A minibinder against a bacterial cupin domain

The surface our binder covers is a mixed patch, where an exposed tryptophan on a strand lies near a short helix and loops carrying prolines and a phenylalanine, with charged residues scattered around them. It belongs to a cupin domain-containing protein from Pseudomonadota, annotated as an (S)-ureidoglycine aminohydrolase. Every structure and outcome we discuss comes from computation, and none has been measured.

Here is the target: MSLTIIDRSMTIARLHPWGSLSKLGAEILEGGDVQAYGDATHGAPADPINAGYFGTSKGTYRLVYPFSEQATILQGEVRITDESTGRSALFRAGDSWFVEKGTSTLWEVLSDSFTKHYLAFS

And here is the starting binder, 63 residues long: VSGRRLSPAERERERRELIAEDEPALAAVRRQLREGGLSDDERKQAEYDAFRLSIELVFLYAQ

Here is the predicted structure of the unmutated complex.
Amino acid sequence: MSLTIIDRSMTIARLHPWGSLSKLGAEILEGGDVQAYGDATHGAPADPINAGYFGTSKGTYRLVYPFSEQATILQGEVRITDESTGRSALFRAGDSWFVEKGTSTLWEVLSDSFTKHYLAFS
Amino acid sequence: VSGRRLSPAERERERRELIAEDEPALAAVRRQLREGGLSDDERKQAEYDAFRLSIELVFLYAQ
């Protein structure tokens, strides 16, 4: 198959639950037991190029990126801070970013949840 | 209502414990998928578990 449509209306209720975000090694700062959700759209996580949906419940957490990523917010509102520079931006549906492998990020999920679609490069 | 933040040493211990749990679990699920004999529902669950465990390990190795 060569074409996959990305559903702009995706919500965490429609994704498989992964359980606690802490299982990804995230440092959860606020929001209690922040839950993670996702499904692949292309490839597998260890592949050099892979893509999927990802989202979490509300919270504040820190995570180091294990790959470079281009992503678009589909639903919700998040603030992402690049901790190496202090640069911060607010992202809402349709907004995108690129993040380099190894970047430490601070996430603030301001809505009840968020979803994104990502393309990851190792 | 934040919980207590873990120290760097506590986070590293937790990371190592998660890796130690996930690696054999992923190997077991992959063996299950190779050997077959699963119902459709069991196969779908095992495929999802392999996906989840592999992404957990990708992240844990990088922290």

The binder has two helices, and the second makes most of the contacts. Along it, Y48, F51, R52 and I55 gather around the target's W18, while V58 and F59 meet the target's P66 and F67. Swaps always refer to the binder, and each variant is built on and compared with the incumbent, the best design so far.

We begin with R11K and F51M, a pair the calculation strongly disfavors. In the incumbent, R11 on the first helix rests against the target's E27, and F51 lies among the target's W18, D39, A40 and P45. The variant cannot be placed reliably, so we have no new contacts to read. Flexible methionine may be a poor substitute for a flat ring, but either swap could be responsible.

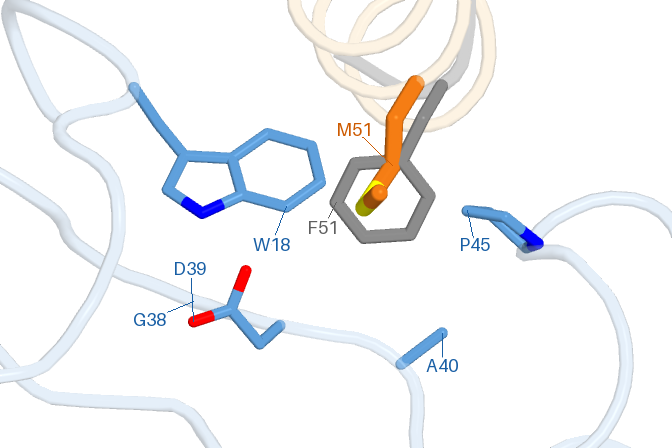
F51M beside the target's W18, D39, A40 and P45, with the old side chain gray, the new one orange and target residues blue, as in all the close-ups. Dashes in these pictures mark polar contacts in a single prediction; the description keeps to bonds found in a majority of the models.

Pairing R11K with L60I is predicted to be highly deleterious, again with no trustworthy pose. The binder's L60 touches the target's L24, and isoleucine, which branches closer to the backbone, might fit there less easily. R11K is common to both variants so far, which makes it a suspect without isolating it.

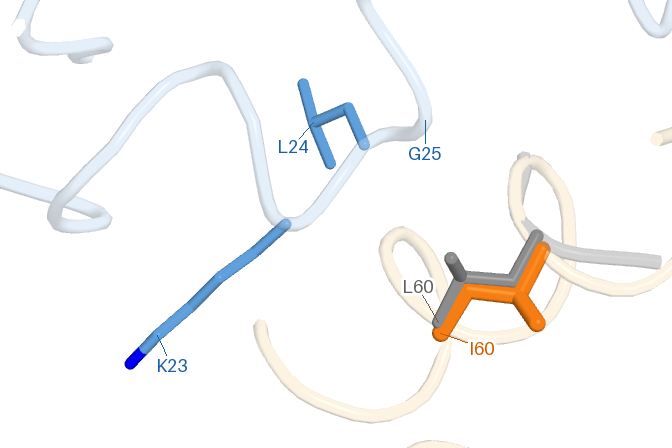
L60I with the target's K23, L24 and G25.

R5M with Q63N is also heavily disfavored. Both positions are in loops: R5 leans on the target's L29, while Q63 touches the target's G25 and hydrogen bonds to the backbone of V64. The shorter asparagine may not reach that far, but the model finds no dependable arrangement in which to check.

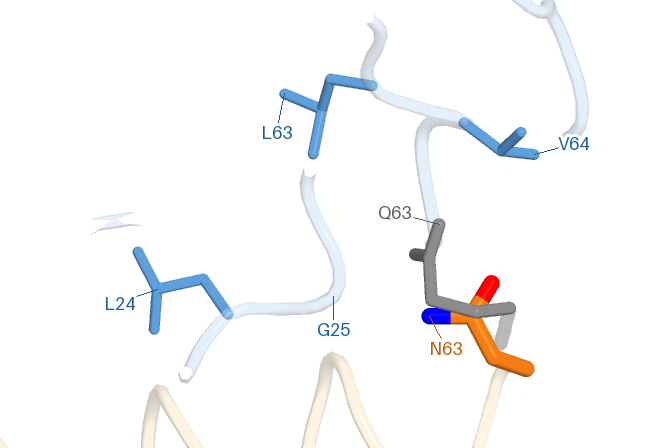
Q63N near the target's L24, G25, L63 and V64.

Now take L18F, on the first helix, which the calculation favors. Leucine only grazes the target's S22 and K23, whereas phenylalanine settles against both. A broad ring can lie along the hydrocarbon part of a lysine side chain, which plausibly explains the gain. Although the binder's Y48 loses touch with the target's W18, this variant becomes the incumbent.

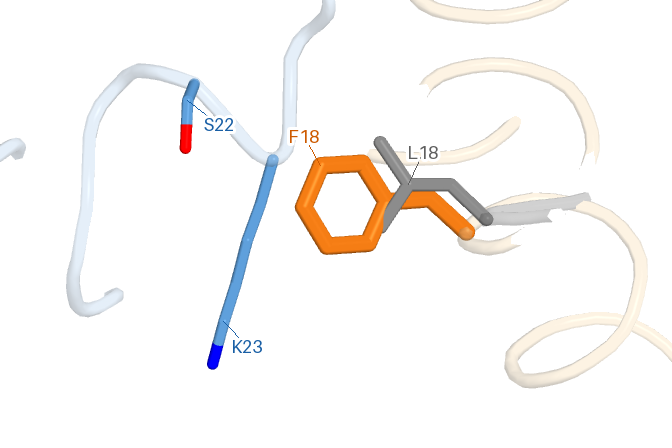
L18F alongside the target's S22 and K23.

The next variant combines R11Y, E14F, I55Q and F59R, and is predicted to be severely deleterious. In the incumbent, R11 forms a salt bridge with the target's E27, and E14 just brushes S22. On the second helix, I55 contacts the target's W18 and P45, and F59 nestles among L24, L63, P66 and F67. No reliable pose emerges. Putting polar and charged groups into those greasy sites is a likely cost, though we cannot separate it from the changes on the first helix.

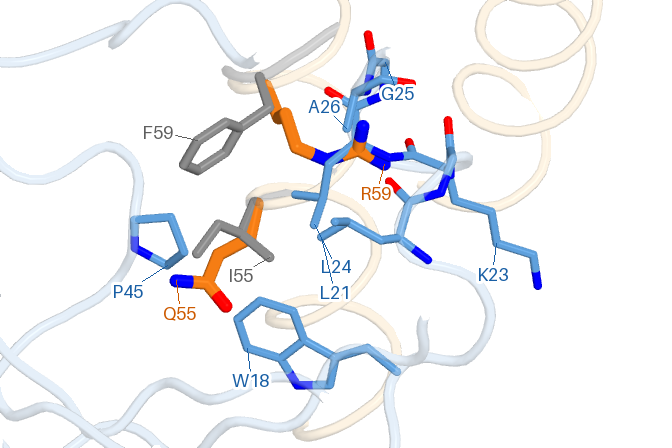
F59R and I55Q, with the variant laid onto the earlier design's pose, near the target's W18, L24 and P45.

Y48G together with I55V is predicted to be beneficial. Glycine gives up the tyrosine's packing against the target's H16 and its hydrogen bond to the backbone of P17, while valine keeps isoleucine's contacts with W18 and P45. Elsewhere, the binder's E21 and D22 gain salt bridges to the target's K23, as R11 and L60 lose their packing contacts. Perhaps the smaller side chains let the helices settle differently, but neither swap can claim the credit alone. Both go into the new incumbent.

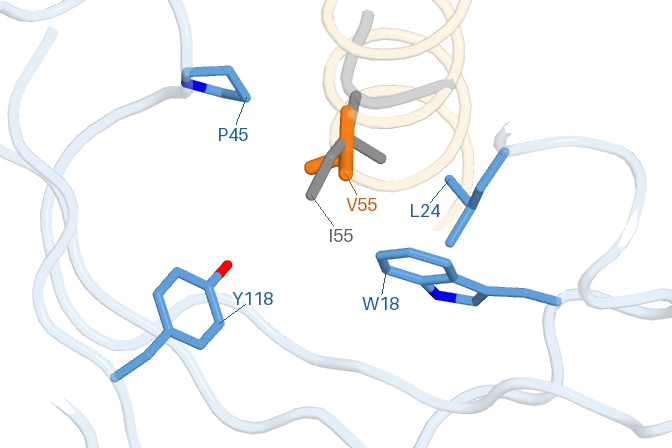
I55V with the target's W18, L24, P45 and Y118.

With S54E and V58Y, the predicted effect is neutral. Glutamate touches the target's P45 as serine does. Tyrosine keeps valine's contacts with the target's P66 and F67 and extends to P45 and A46, but the binder's A62 comes away from P66. The gains and the loss may cancel, and the incumbent stays.

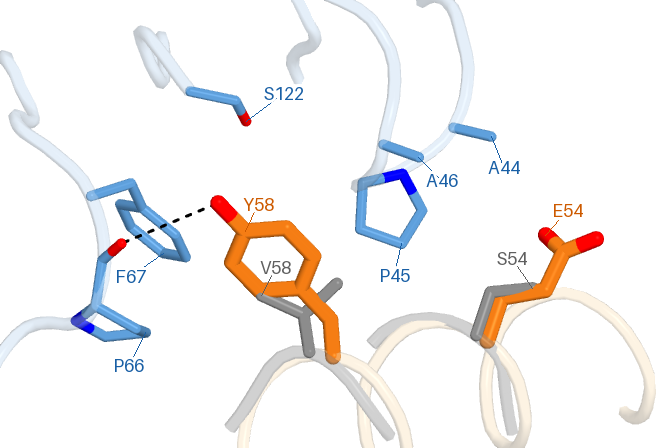
V58Y and S54E near the target's P45, A46, P66 and F67.

V58Y on its own is disfavored. The ring reaches the target's P45, P66 and F67, this time missing A46, and the binder's A62 again loses P66. Comparing this with the previous variant suggests that E54 helps accommodate the tyrosine one helical turn away.

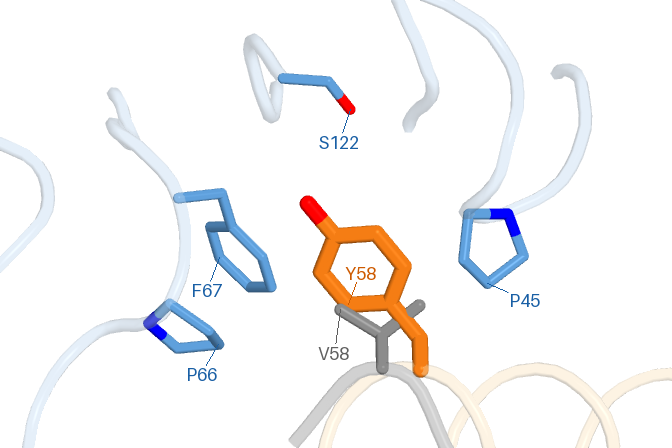
V58Y among the target's P45, P66, F67 and S122.

Combine R52M with V58Y, and the calculation disfavors the result by a wide margin. Tyrosine again meets the target's P45, P66 and F67. Methionine preserves arginine's contact with the target's W18 and removes a positive charge near K23. We might expect that to help, so the contacts do not explain the drop.

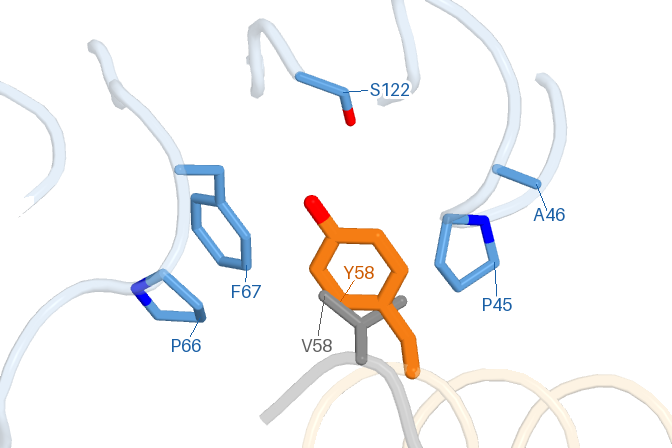
V58Y with the target's P45, A46, P66, F67 and S122.

R52M alone is predicted to be strongly deleterious, and the binder no longer has a well-defined placement. In this incumbent, then, arginine beside the target's W18 appears to offer something methionine does not, despite the like charge on the target's K23.

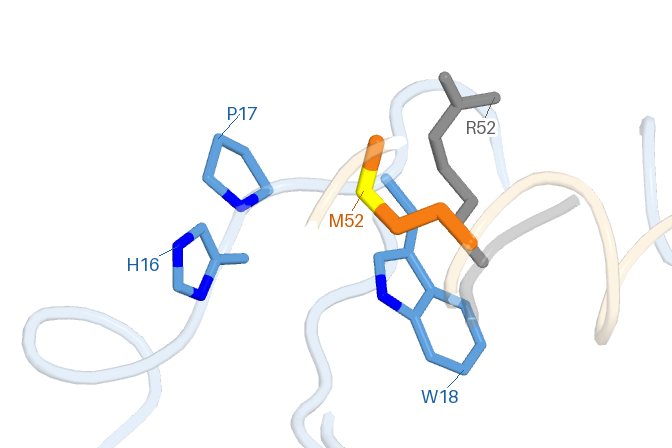
R52M next to the target's H16, P17 and W18.

Next come F18Q, E21K, K44Q and F59V, which together are sharply disfavored. The binder's Q18 and K21 make no lasting contact with the target, so the ring and the salt bridge that these positions offered its K23 are gone, as is the bridge from the binder's D22. Position 44 stays marginal to the target's H16. Of the target cluster that F59 occupies, valine retains only L24, and the binder's V58 also loses P66 and F67. F51 picks up the target's G38, but that seems little compensation for thinning the interface in two regions.

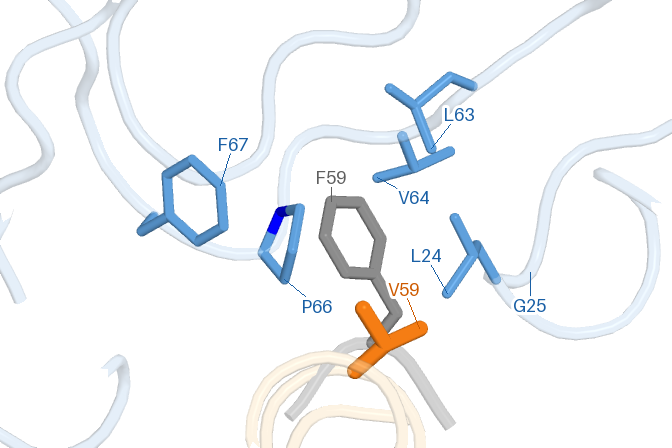
F59V facing the target's L24, L63, P66 and F67.

Now we take R52M, S54E, E56F and V58Y together, and the calculation favors them. M52 stays on the target's W18, E54 stays on P45, and Y58 spans P45, A46, P66 and F67. At position 56, phenylalanine gives up glutamate's salt bridge to the target's K23, keeps contact with K23 and L24, and adds W18. The binder's E21 also loses its bridge to that lysine.

The new ring plausibly joins the tryptophan and the short helix into one continuous nonpolar contact, which might also make R52 dispensable. E56F is the only swap here that we have not already met, but it is never tested alone, so the gain belongs to the combination. All four swaps are carried forward.

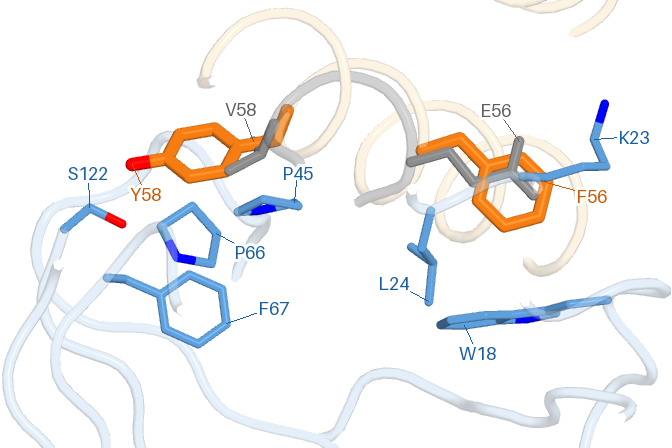
V58Y and E56F with the target's W18, K23, L24, P45, P66 and F67.

Q45T is predicted to be neutral. Both glutamine and threonine merely skim the target's H16, so this edge position probably contributes little either way. The incumbent keeps its glutamine.

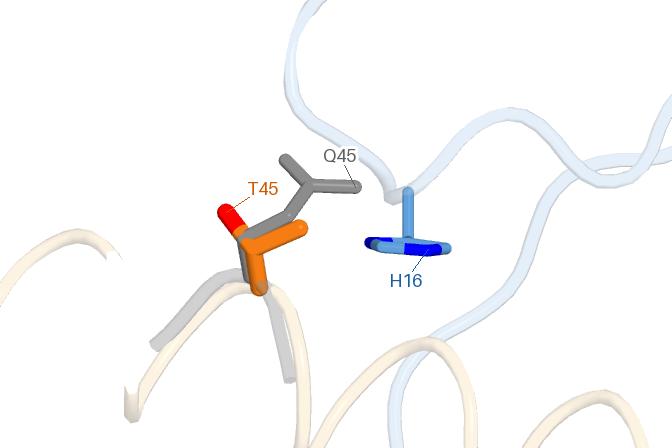
Q45T near the target's H16.

For L60F, the prediction is strongly deleterious. Leucine makes only glancing contact with the target's K23 and G25. Phenylalanine presses against K23, but the binder's Q63 loses the hydrogen bond it now makes to the backbone of the target's L24. The larger ring may push the end of the helix out of position.

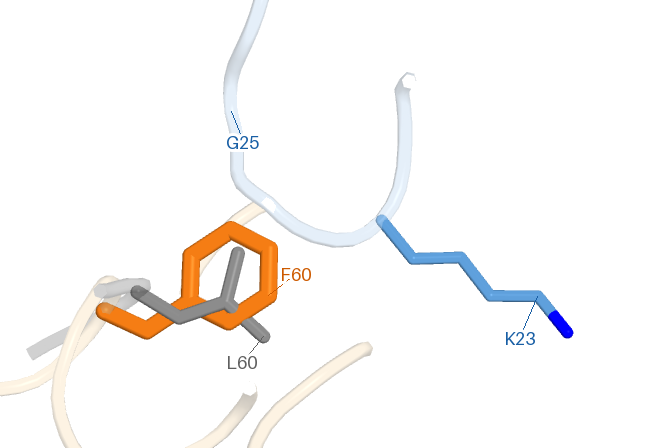
L60F beside the target's K23 and G25.

The set D49N, F51W, E54D and F56L is heavily disfavored by the calculation. Asparagine loses the hydrogen bond that D49 makes to the target's H16, while aspartate at 54 still touches P45. Tryptophan at 51 keeps the target's D39, A40 and P45 and adds G43 and A44, but leaves W18. Leucine at 56 holds K23 and L24 and likewise leaves W18. Uncovering the target's tryptophan is a reasonable explanation, though the lost hydrogen bond may share the blame.

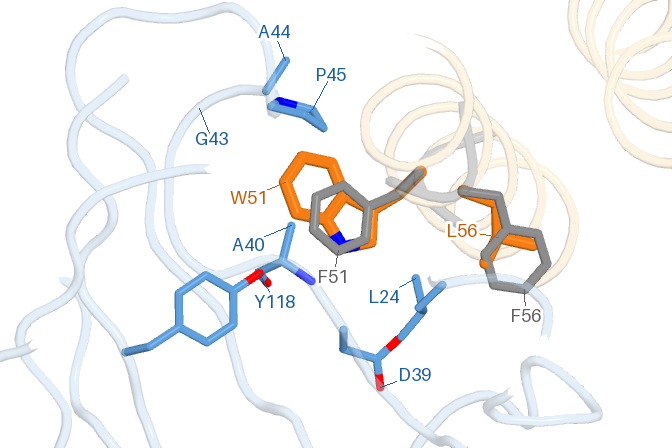
F51W and F56L near the target's L24, D39, A40, G43, A44 and P45.

R5L comes out as neutral in the prediction. Arginine in this loop now hardly reaches the target's E27, and leucine makes firmer contact with it. A nonpolar group against an exposed acid probably offers little, and the incumbent is unchanged.

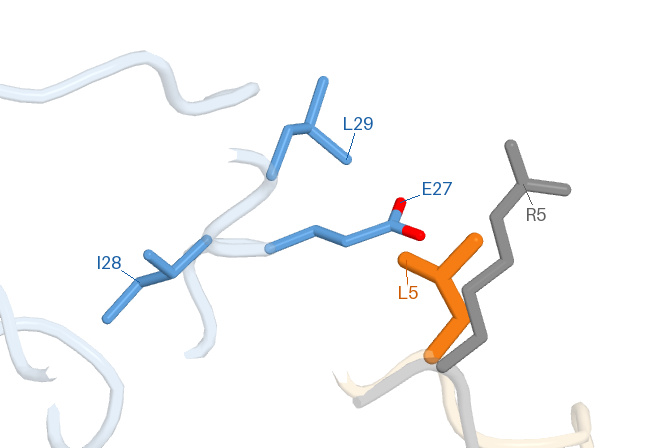
R5L with the target's E27, I28 and L29.

The best design overall therefore carries L18F, Y48G, R52M, S54E, I55V, E56F and V58Y. The calculation favors it greatly over the start and is confident in its modelled interface.

Its sequence is: VSGRRLSPAERERERREFIAEDEPALAAVRRQLREGGLSDDERKQAEGDAFMLEVFLYFLYAQ

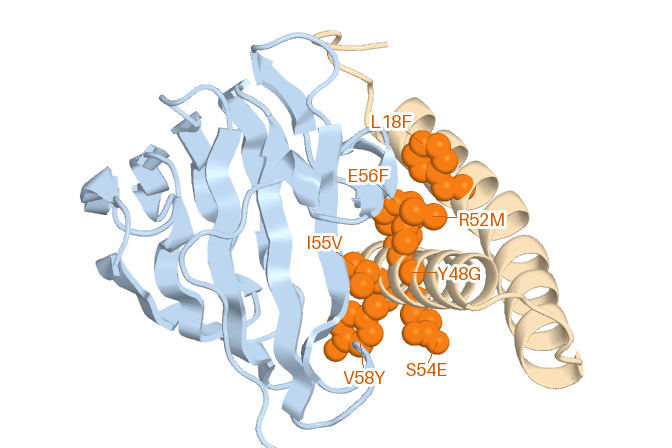
The whole final complex, with the target pale blue, the binder pale orange and the side chains that differ from the start as orange spheres.

So what does this target want? The predictions favor a largely nonpolar helical face running from its W18, across L24 and P45, to P66 and F67. On the binder, that means phenylalanines at 51 and 56 against the tryptophan, a compact hydrophobic residue at 55, and phenylalanine at 59 in the leucine and proline cluster. On the first helix, phenylalanine at 18 is favored over leucine against the target's K23. M52, E54 and Y58 are supported as a set with F56, since M52 and Y58 are each disfavored alone.

Around that core, the favored design has hydrogen bonds from the binder's D49 to the target's H16, and from R11 and Q63 to the backbone of the target's G25 and L24. Binder positions 5 and 45 tolerate the swaps tried, and 48 can do without its ring. The predictions argue against phenylalanine at 60 and, on the evidence of combined swaps only, against replacing R11 or F51, putting polar residues at 55 or 59, or shrinking the rings at 18, 56 and 59.